Designing a minibinder against a DUF4404 protein

A helical surface that mixes greasy side chains with charged ones poses two problems at once. A binder has to shield the nonpolar groups from water by fitting closely against them, and it has to leave each nearby charge either solvated or paired. The target here, a DUF4404 domain-containing protein from Anatilimnocola, presents such a surface.

Target sequence: MLAMTDKADRLRAAIADLERELHNLEASDPETRALLQSAAADISTALHQATEEEGSLPDTSESRNLIEQKVLEFEASHPQISTALSRFIDMLGQIGI

The starting design is an 80-residue minibinder: PSEAQRRIERLIRRIERYIEIVEREGGSRKLIAFLRALKRFLEEAREIYEESPALFKELLEIGEILFRLFLELYEREKSQ

Modelled complex:
């Protein structure tokens, strides 16, 4: 019980730090910044839902889907970036990174 | 180790590699801070597996989505 409470506290602290850094991300172009801020708000909501209360593990599927939708909307608005990113991820996979 | 456990270990290693790359390139401190926070989040999520494999899986999926967001922002920054 104490070990589970400690893990939950550390996870909550890590989530708070992640939320802070996500909101601190900036993009030079206003359109990208607005999309990032919208995605960050949805991600913060999902992370809070994932860590809500004992005895009840939150159903985060709906929140995760909203986050994924925001990222997909971002990728769709920037298809040149999405294509380059896919090639890069494939290359890292080939060398085991 | 389960497939999901292998996935989170691979993701953590990818994040570590990107911290090095962005640091070496003199890249954004905000991107590096985000990557370190993401790494810490995944490390703590990994510790949850024994207590709740379902929560672990959800946290891993969120972490993967956030890593894809980082990659898009990083490529956007590089192309400027």
């Amino acid at each position: 019980m104490l070990a589970m409470t400690d893990k939950a506290d550390r996870l909550r602290a890590a989530i708070a730090d992640l939320e802070r850094e996500l909101h601190n991300l900036e993009a030079s172009d206003p359109e990208t910044r607005a999309l990032l801020q919208s995605a960050a708000a949805d991600i913060s909501t999902a992370l809070h839902q994932a860590t809500e209360e004992e005895g009840s593990l939150p159903d985060t599927s709906e929140s995760r889907n909203l986050i994924e939708q925001k990222v997909l909307e971002f990728e769709a608005s920037h298809p040149q970036i999405s294509t380059a990113l896919s090639r890069f991820i494939d290359m890292l996979g080939q060398i085991g990174i | 180790p389960s497939e999901a456990q292998r996935r989170i270990e691979r993701l953590i290693r990818r994040i570590e590699r990107y911290i090095e790359i962005v640091e070496r390139e003199g890249g954004s401190r905000k991107l590096i801070a985000f990557l370190r926070a993401l790494k810490r989040f995944l490390e703590e999520a990994r510790e949850i597996y024994e207590e709740s494999p379902a929560l672990f899986k959800e946290l891993l999926e969120i972490g993967e989505i956030l890593f894809r967001l980082f990659l898009e922002l990083y490529e956007r920054e590089k192309s400027q």

All structures here are computed, and every effect on binding is judged from a predicted interface rather than measured.

The binder meets the target mainly through its second and third helices. Each mutant is made from the best design so far, called the current lead, and carries two mutations, so its outcome belongs to the pair.

The first mutant combines Y18R and E44V. Binder Y18, in helix 1, rests on target F88, while E44, in helix 2, lies against target R10, L11 and A14 and forms a salt bridge with that arginine. After these mutations, the binder is predicted to bind far more loosely. It cannot be placed reliably on the target, so there are no new contacts to read. Removing an aromatic contact and a charge pair together may be too costly.

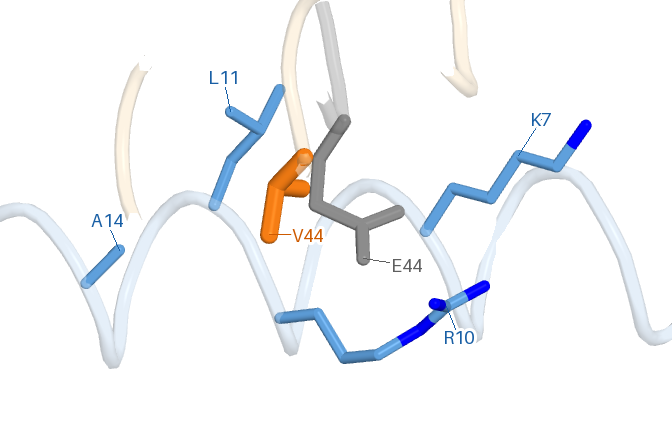
E44V is shown near target K7, R10, L11 and A14, with the old side chain gray, the new one orange and target residues blue. Dashes in these pictures mark polar contacts in a single prediction; the text counts only contacts that most of the models share.

Next come F41M and L73Y. Binder F41, in helix 2, covers target L11, I15 and L18, whereas L73, in helix 3, only grazes target L25, T32 and L36. The pair is likely a setback. The binder shifts, bringing Y73 onto target T32 and L59 onto target F88, but M41 keeps only target L18. A flexible methionine probably covers this nonpolar patch less well than a broad ring.

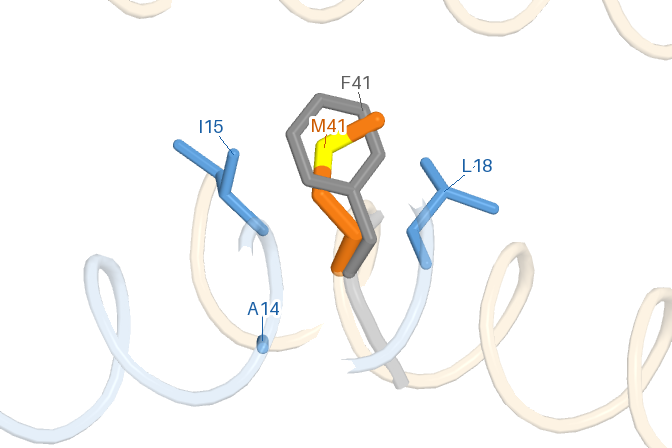
F41M is shown with target A14, I15 and L18, the old binder overlaid on the new pose.

F41Y changes the same ring over target L11, I15 and L18, and comes with L55Y, at a helix 3 leucine that brushes target A50 and L57. The binder with these mutations is expected to bind more avidly than the current lead, so both are carried forward. Y41 retains the patch, and Y55 finds no lasting partner. The binder resettles, with L69 reaching target A39 and R76 hydrogen bonding to target T32, while A33 leaves target E21. Tyrosine preserves the aromatic face, and the gain may come from the new seating of helix 3.

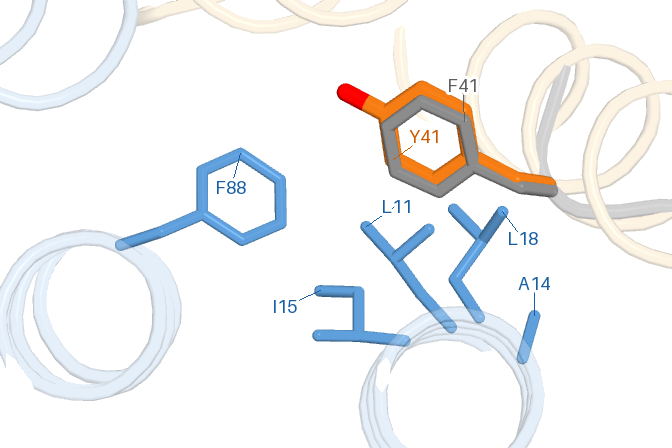
F41Y is shown with target L11, I15 and L18, the old binder overlaid on the new pose.

The new lead receives Y55Q and I65M. Binder Y55 has no regular partner, and I65, in helix 3, now sits on target A39, D42 and I43. Relative to the current lead, this is predicted to be a poorer binder. Q55 is also unengaged, while M65 trades target A39 for A46 as the pose moves. The compact, branched isoleucine may fit this stretch of helix better.

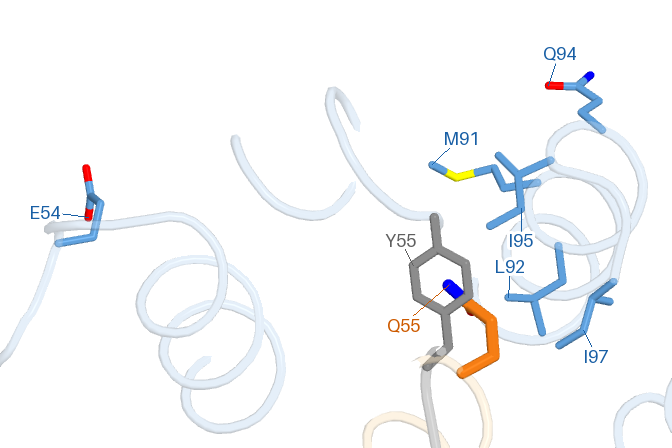
Y55Q is shown with target E54, M91, L92, Q94, I95 and I97.

Y41I and R68Y replace the binder's ring on target L11, I15 and L18 and its helix 3 salt bridge to target D42. After these mutations, the computed binding is much looser, and no dependable arrangement of the complex emerges. Isoleucine is hydrophobic but may lack the reach of a ring, and a neutral tyrosine cannot replace arginine's charge.

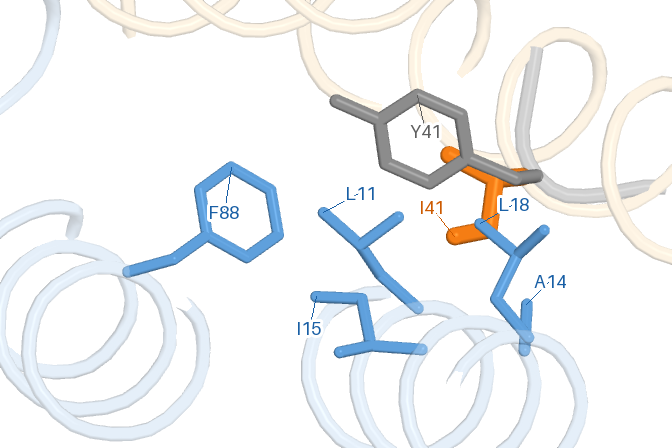
Y41I is overlaid on the earlier design's pose beside target L11, I15 and L18.

Y41M alters that ring again, this time with A45N, a turn further along helix 2, where alanine lightly touches target L11. The pair is likely a large setback. M41 contacts only target A14, and N45 remains at the edge of target L11. In the shifted complex, binder I65 loses target I43 and binder L66 loses target L22. Every nonaromatic replacement at position 41 has accompanied a predicted loss, which suggests the ring matters, though a polar amide beside leucine may add to the cost.

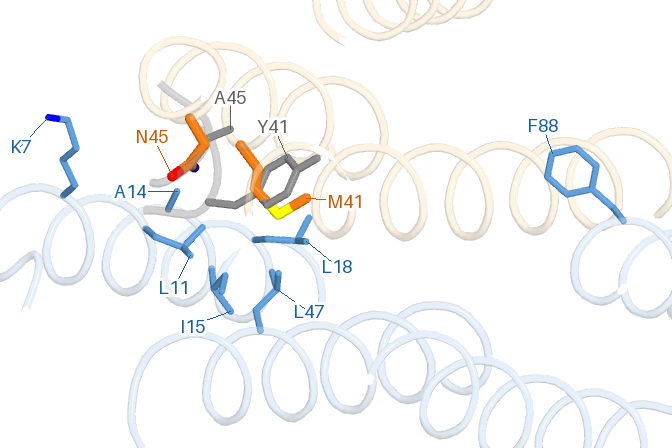
Y41M and A45N are shown with target L11, A14, I15 and L18.

L66V and L69A shorten two leucines in helix 3. Binder L66 touches target L18, L22 and I43, and L69 touches target L35, L36 and A39. This mutant is expected to bind far less avidly than the current lead. The pose changes, with V66 retaining only target I43 and A69 only target L36. Each leucine spreads across a nonpolar surface that the smaller side chains probably cannot span.

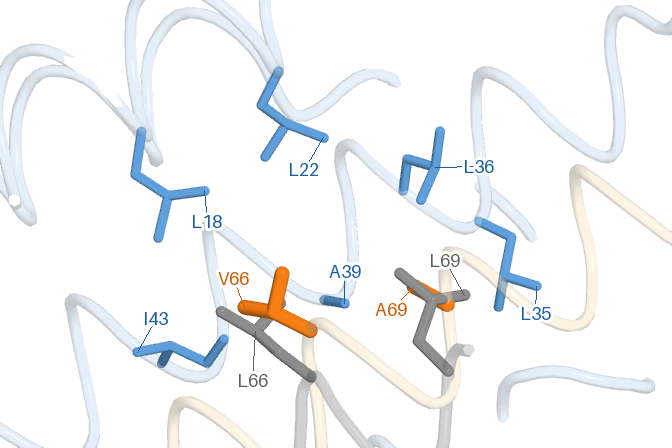
L66V and L69A are shown with target L18, L22, L35, L36, A39 and I43.

F34Y adds a hydroxyl to a helix 2 ring lying among target L18, E21, L22 and L25, and Y55W enlarges the binder's unengaged tyrosine. Relative to the current lead, the pair is expected to make a poorer binder. Yet Y34 keeps the same neighbors, W55 gains target L11, A50, T51 and L57, and binder R17 meets target I97. The contacts do not explain the loss, although partly burying the new hydroxyl could carry a penalty.

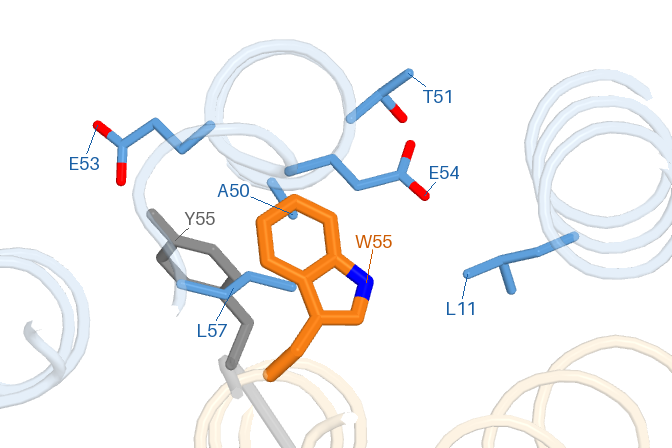
Y55W is shown with target L11, A50, T51 and L57, the old binder overlaid on the new pose.

L38W and E51Y both fall in helix 2. Binder L38 rests on target L18, while E51 lies against target M4 and pairs with target K7. After these mutations, the binder is predicted to bind much more loosely. It moves, leaving W38 in only marginal contact with target L18, and Y51 keeps target M4 without the salt bridge. Tryptophan may be too bulky for the leucine's space, and the lost charge pair may also count.

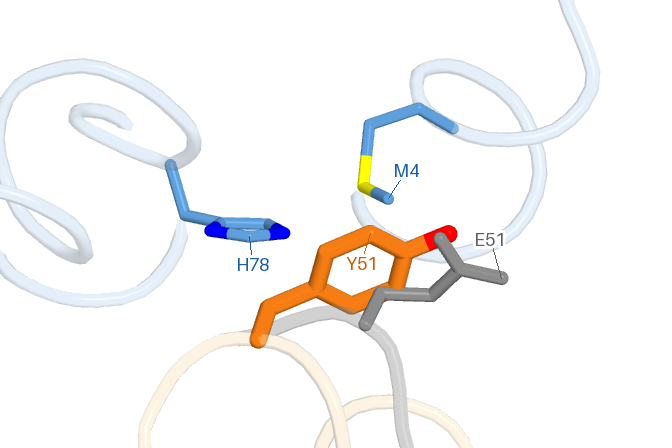
E51Y is shown with target M4 and H78, the old binder overlaid on the new pose.

F34M and E51L replace the binder's ring among target L18, E21, L22 and L25 and its glutamate beside target M4 and K7. Together they are likely a major setback. M34 holds only target E21 and L25, and L51 only target M4. In the altered pose, binder E58 and E61 pair with target R64, but helix 3 loses packing at target A39, I43 and L47. The new salt bridges apparently cannot repay the lost nonpolar contact and the bridge to target K7.

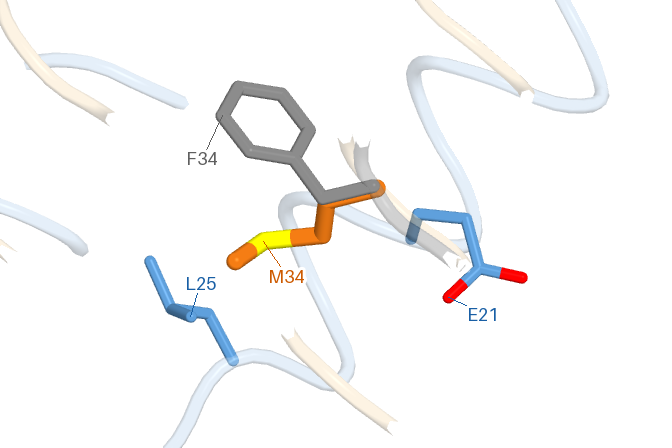
F34M is shown with target E21 and L25, the old binder overlaid on the new pose.

S52Y and E58F introduce two rings. Binder S52, in the loop between helices 2 and 3, has no consistent contact, and E58, in helix 3, touches target A50. This mutant is expected to bind about as avidly as the current lead, which stays in place. Y52 reaches target M4 and L57, and F58 covers target A46, A50 and I67. However, the binder shifts, taking I65 off target I43 and L69 off target A39, so gains and losses may cancel.

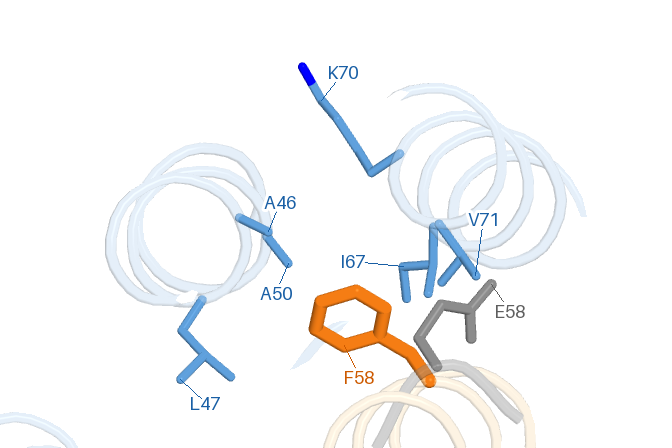
E58F is shown with target A46, A50 and I67, the old binder overlaid on the new pose.

E50G removes a helix 2 side chain with no stable partner, and K57L replaces a helix 3 lysine that skims target E53. Relative to the current lead, the result is predicted to be an equivalent binder, and it is not kept. G50 remains unengaged and binder L57 merely skims target I67. Both positions seem peripheral in this pose.

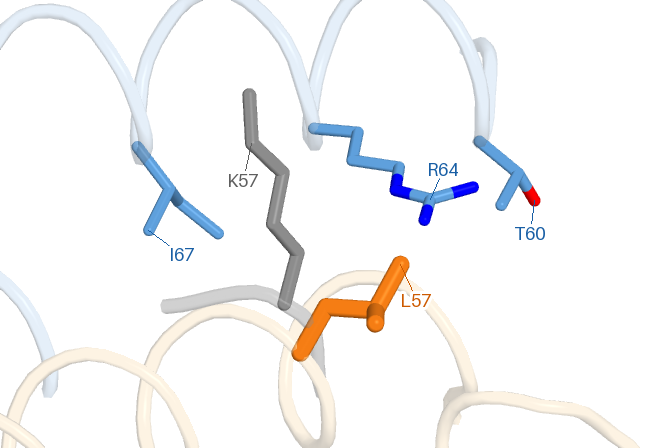
K57L is shown with target T60, R64 and I67, the old binder overlaid on the new pose.

Another mutant joins L38G to E72M. Binder L38 contacts target L18, and E72, in helix 3, contacts target L35. After these mutations, the binder is predicted to bind far more loosely, and its position on the target becomes uncertain. Glycine removes the leucine's packing and tends to destabilize helices, making it a plausible cause, though its effect is not separated from that of E72M.

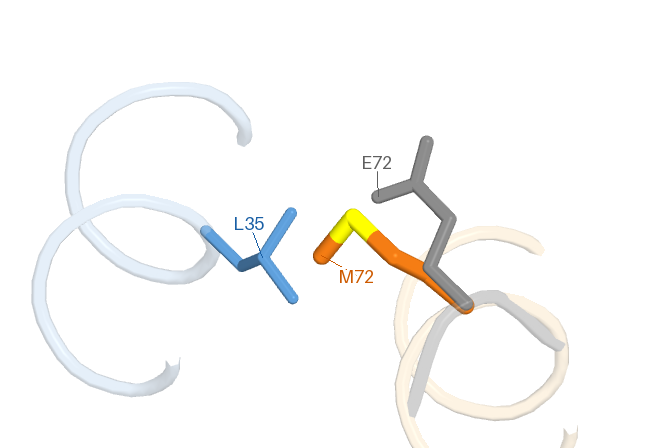
E72M is overlaid on the earlier design's pose beside target L35.

Y55L restores the binder's original leucine in place of the unengaged tyrosine, while E72Y replaces the glutamate on target L35. The pair is likely a wash, and the lead is unchanged. In a shifted pose, L55 meets target A50 and Y72 spans target L35, I81 and L85. Binder R14 also hydrogen bonds to the backbone of target I97. It is unclear why these added contacts bring no predicted benefit.

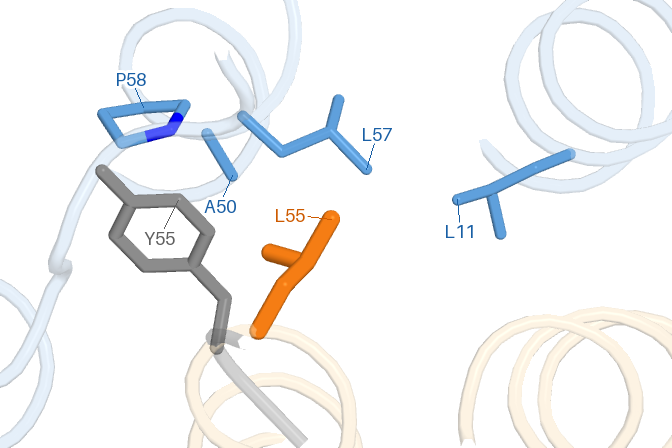
Y55L is shown with target L11, A50 and L57, the old binder overlaid on the new pose.

Y55W, at that same unengaged position, now accompanies R76Y. Binder R76, near the end of helix 3, forms salt bridges with target D29 and E31 and a hydrogen bond with target T32. This mutant is expected to bind about as avidly as the current lead, and is not adopted. Y76 hydrogen bonds to target D29 and leans on target E31, while W55 finds target F74 and L85. These contacts may offset the lost charge pairs, or those pairs may contribute little.

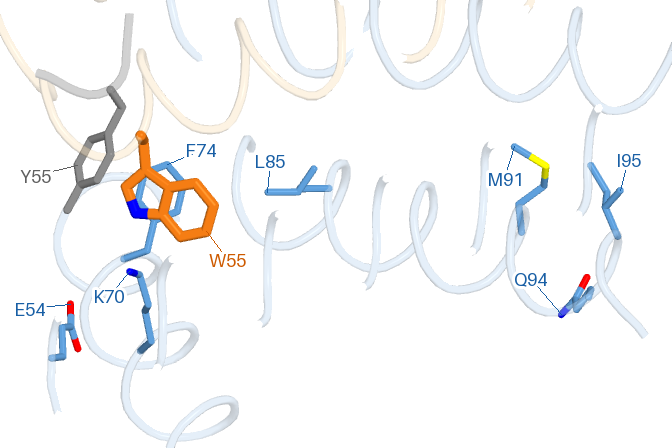
Y55W is shown with target residues including K70, F74 and L85.

E61R reverses a helix 3 charge that just reaches target A46, and R76K exchanges the arginine at target D29, E31 and T32 for lysine. Relative to the current lead, these mutations make a better predicted binder, and both are carried forward. R61 settles on target A46, while K76 pairs with target D29, touches E31 and hydrogen bonds to T32. As the pose adjusts, binder K30, A33 and R40 gain target L25, E21 and A14 respectively, though F34 loses target E21 and L66 loses target L22. Added positive charge may suit this acidic target, and the reseating of helix 2 may also help.

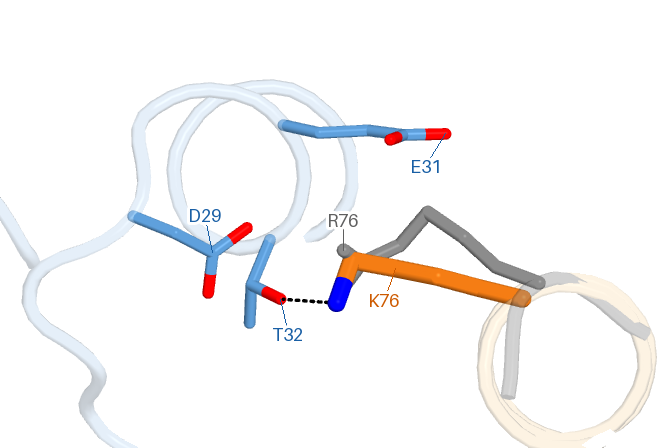
R76K is shown with target D29, E31 and T32, the old binder overlaid on the new pose.

L38M and S52D are made on this new lead, where binder L38 still touches target L18 and S52 now rests on target F74. After these mutations, the binder is predicted to bind more loosely. M38 scarcely reaches target L18, D52 hydrogen bonds to target H78, and binder I48 loses target F74. Together with the tryptophan and glycine results, this suggests that position 38 prefers leucine's shape, although the loop change could contribute.

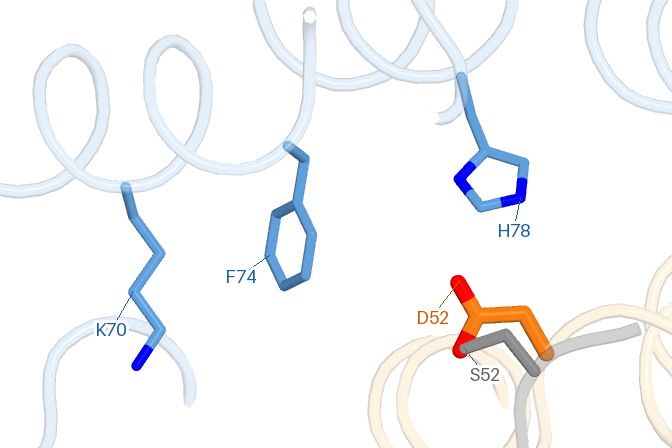
S52D is shown with target K70, F74 and H78.

Y55L and E58F are now tried together. In this lead, binder Y55 nestles among target V71, F74, E75 and I81, and E58 touches target L47 close to the like charge of target E75. The pair is likely a large setback. F58 spreads over target A46, L47, A50, I67 and V71, but L55 touches only target L57, and the shift pulls binder K30 from target N24 and L25 and binder R40 from target A14. Each mutation appeared earlier in a neutral pair, so context probably matters: the tyrosine now has contacts to lose.

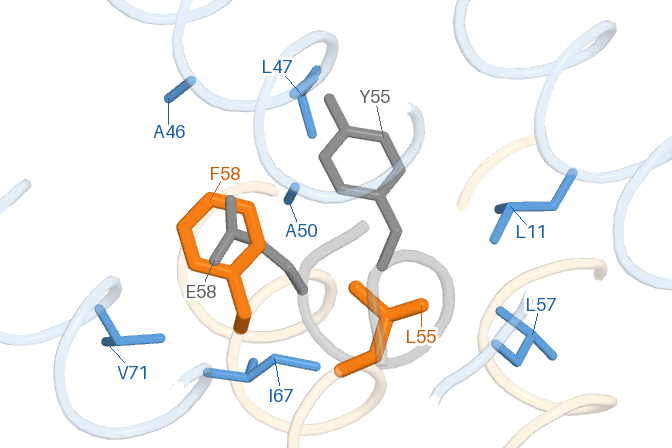
E58F and Y55L are shown with target A46, L47, A50, L57, I67 and V71.

A37L enlarges a helix 2 alanine facing target L18 and E21, and L69I reshapes the leucine on target L35, L36 and A39. The binder with these mutations is expected to bind about as avidly as the current lead, so neither is kept. L37 adds target D17, while I69 gives up target L36. Elsewhere, binder L73 gains target T32 and L35, but L38 loses target L18 and L66 loses target I43. The packing seems to be redistributed with little net effect.

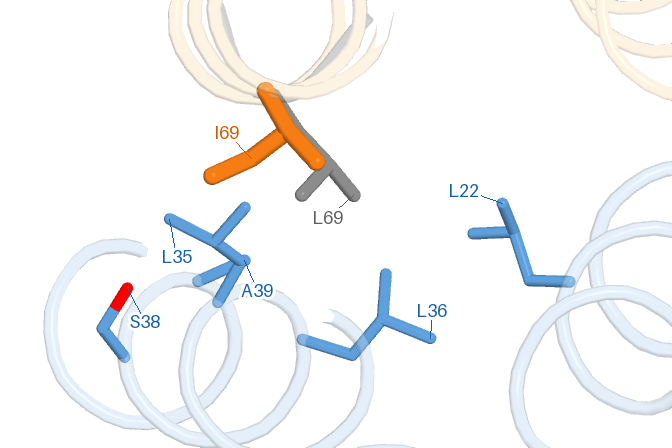
L69I is shown with target L22, L35, L36, S38 and A39.

The best design overall carries F41Y, L55Y, E61R and R76K, and is predicted to bind far better than the start. Its sequence is: PSEAQRRIERLIRRIERYIEIVEREGGSRKLIAFLRALKRYLEEAREIYEESPAYFKELLRIGEILFRLFLELYEKEKSQ

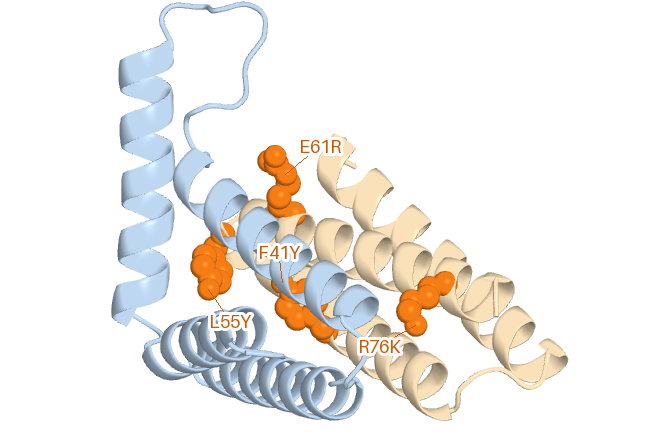
The final complex shows the target in pale blue, the binder in pale orange and the side chains that differ from the start as orange spheres.

Against this target, the predictions favor a closely fitted nonpolar core on two binder helices, with the caution that every lesson comes from paired mutations. On helix 2, they favor an aromatic ring at position 41 over target L11, I15 and L18, phenylalanine at 34 against target L18 and L22, and leucine at 38 between them. On helix 3, they favor isoleucine at 65, leucine at 66 and a side chain of leucine's size at 69, covering the target from L35 to I43. Tyrosine at 55 appears useful once it is seated near target V71 and F74.

Around this core, the favored design pairs binder E44 with target R10, E51 with target K7 and K76 with target D29, and places arginine at 61. Binder positions 37, 50, 57 and 76 appear more tolerant of change. The predictions disfavor losing the rings at 34 and 41, shortening the core leucines, replacing L38, and exchanging the acids at 44 and 51 for uncharged residues. They also give little reward for extra bulk at the rim when it draws the core away from the target.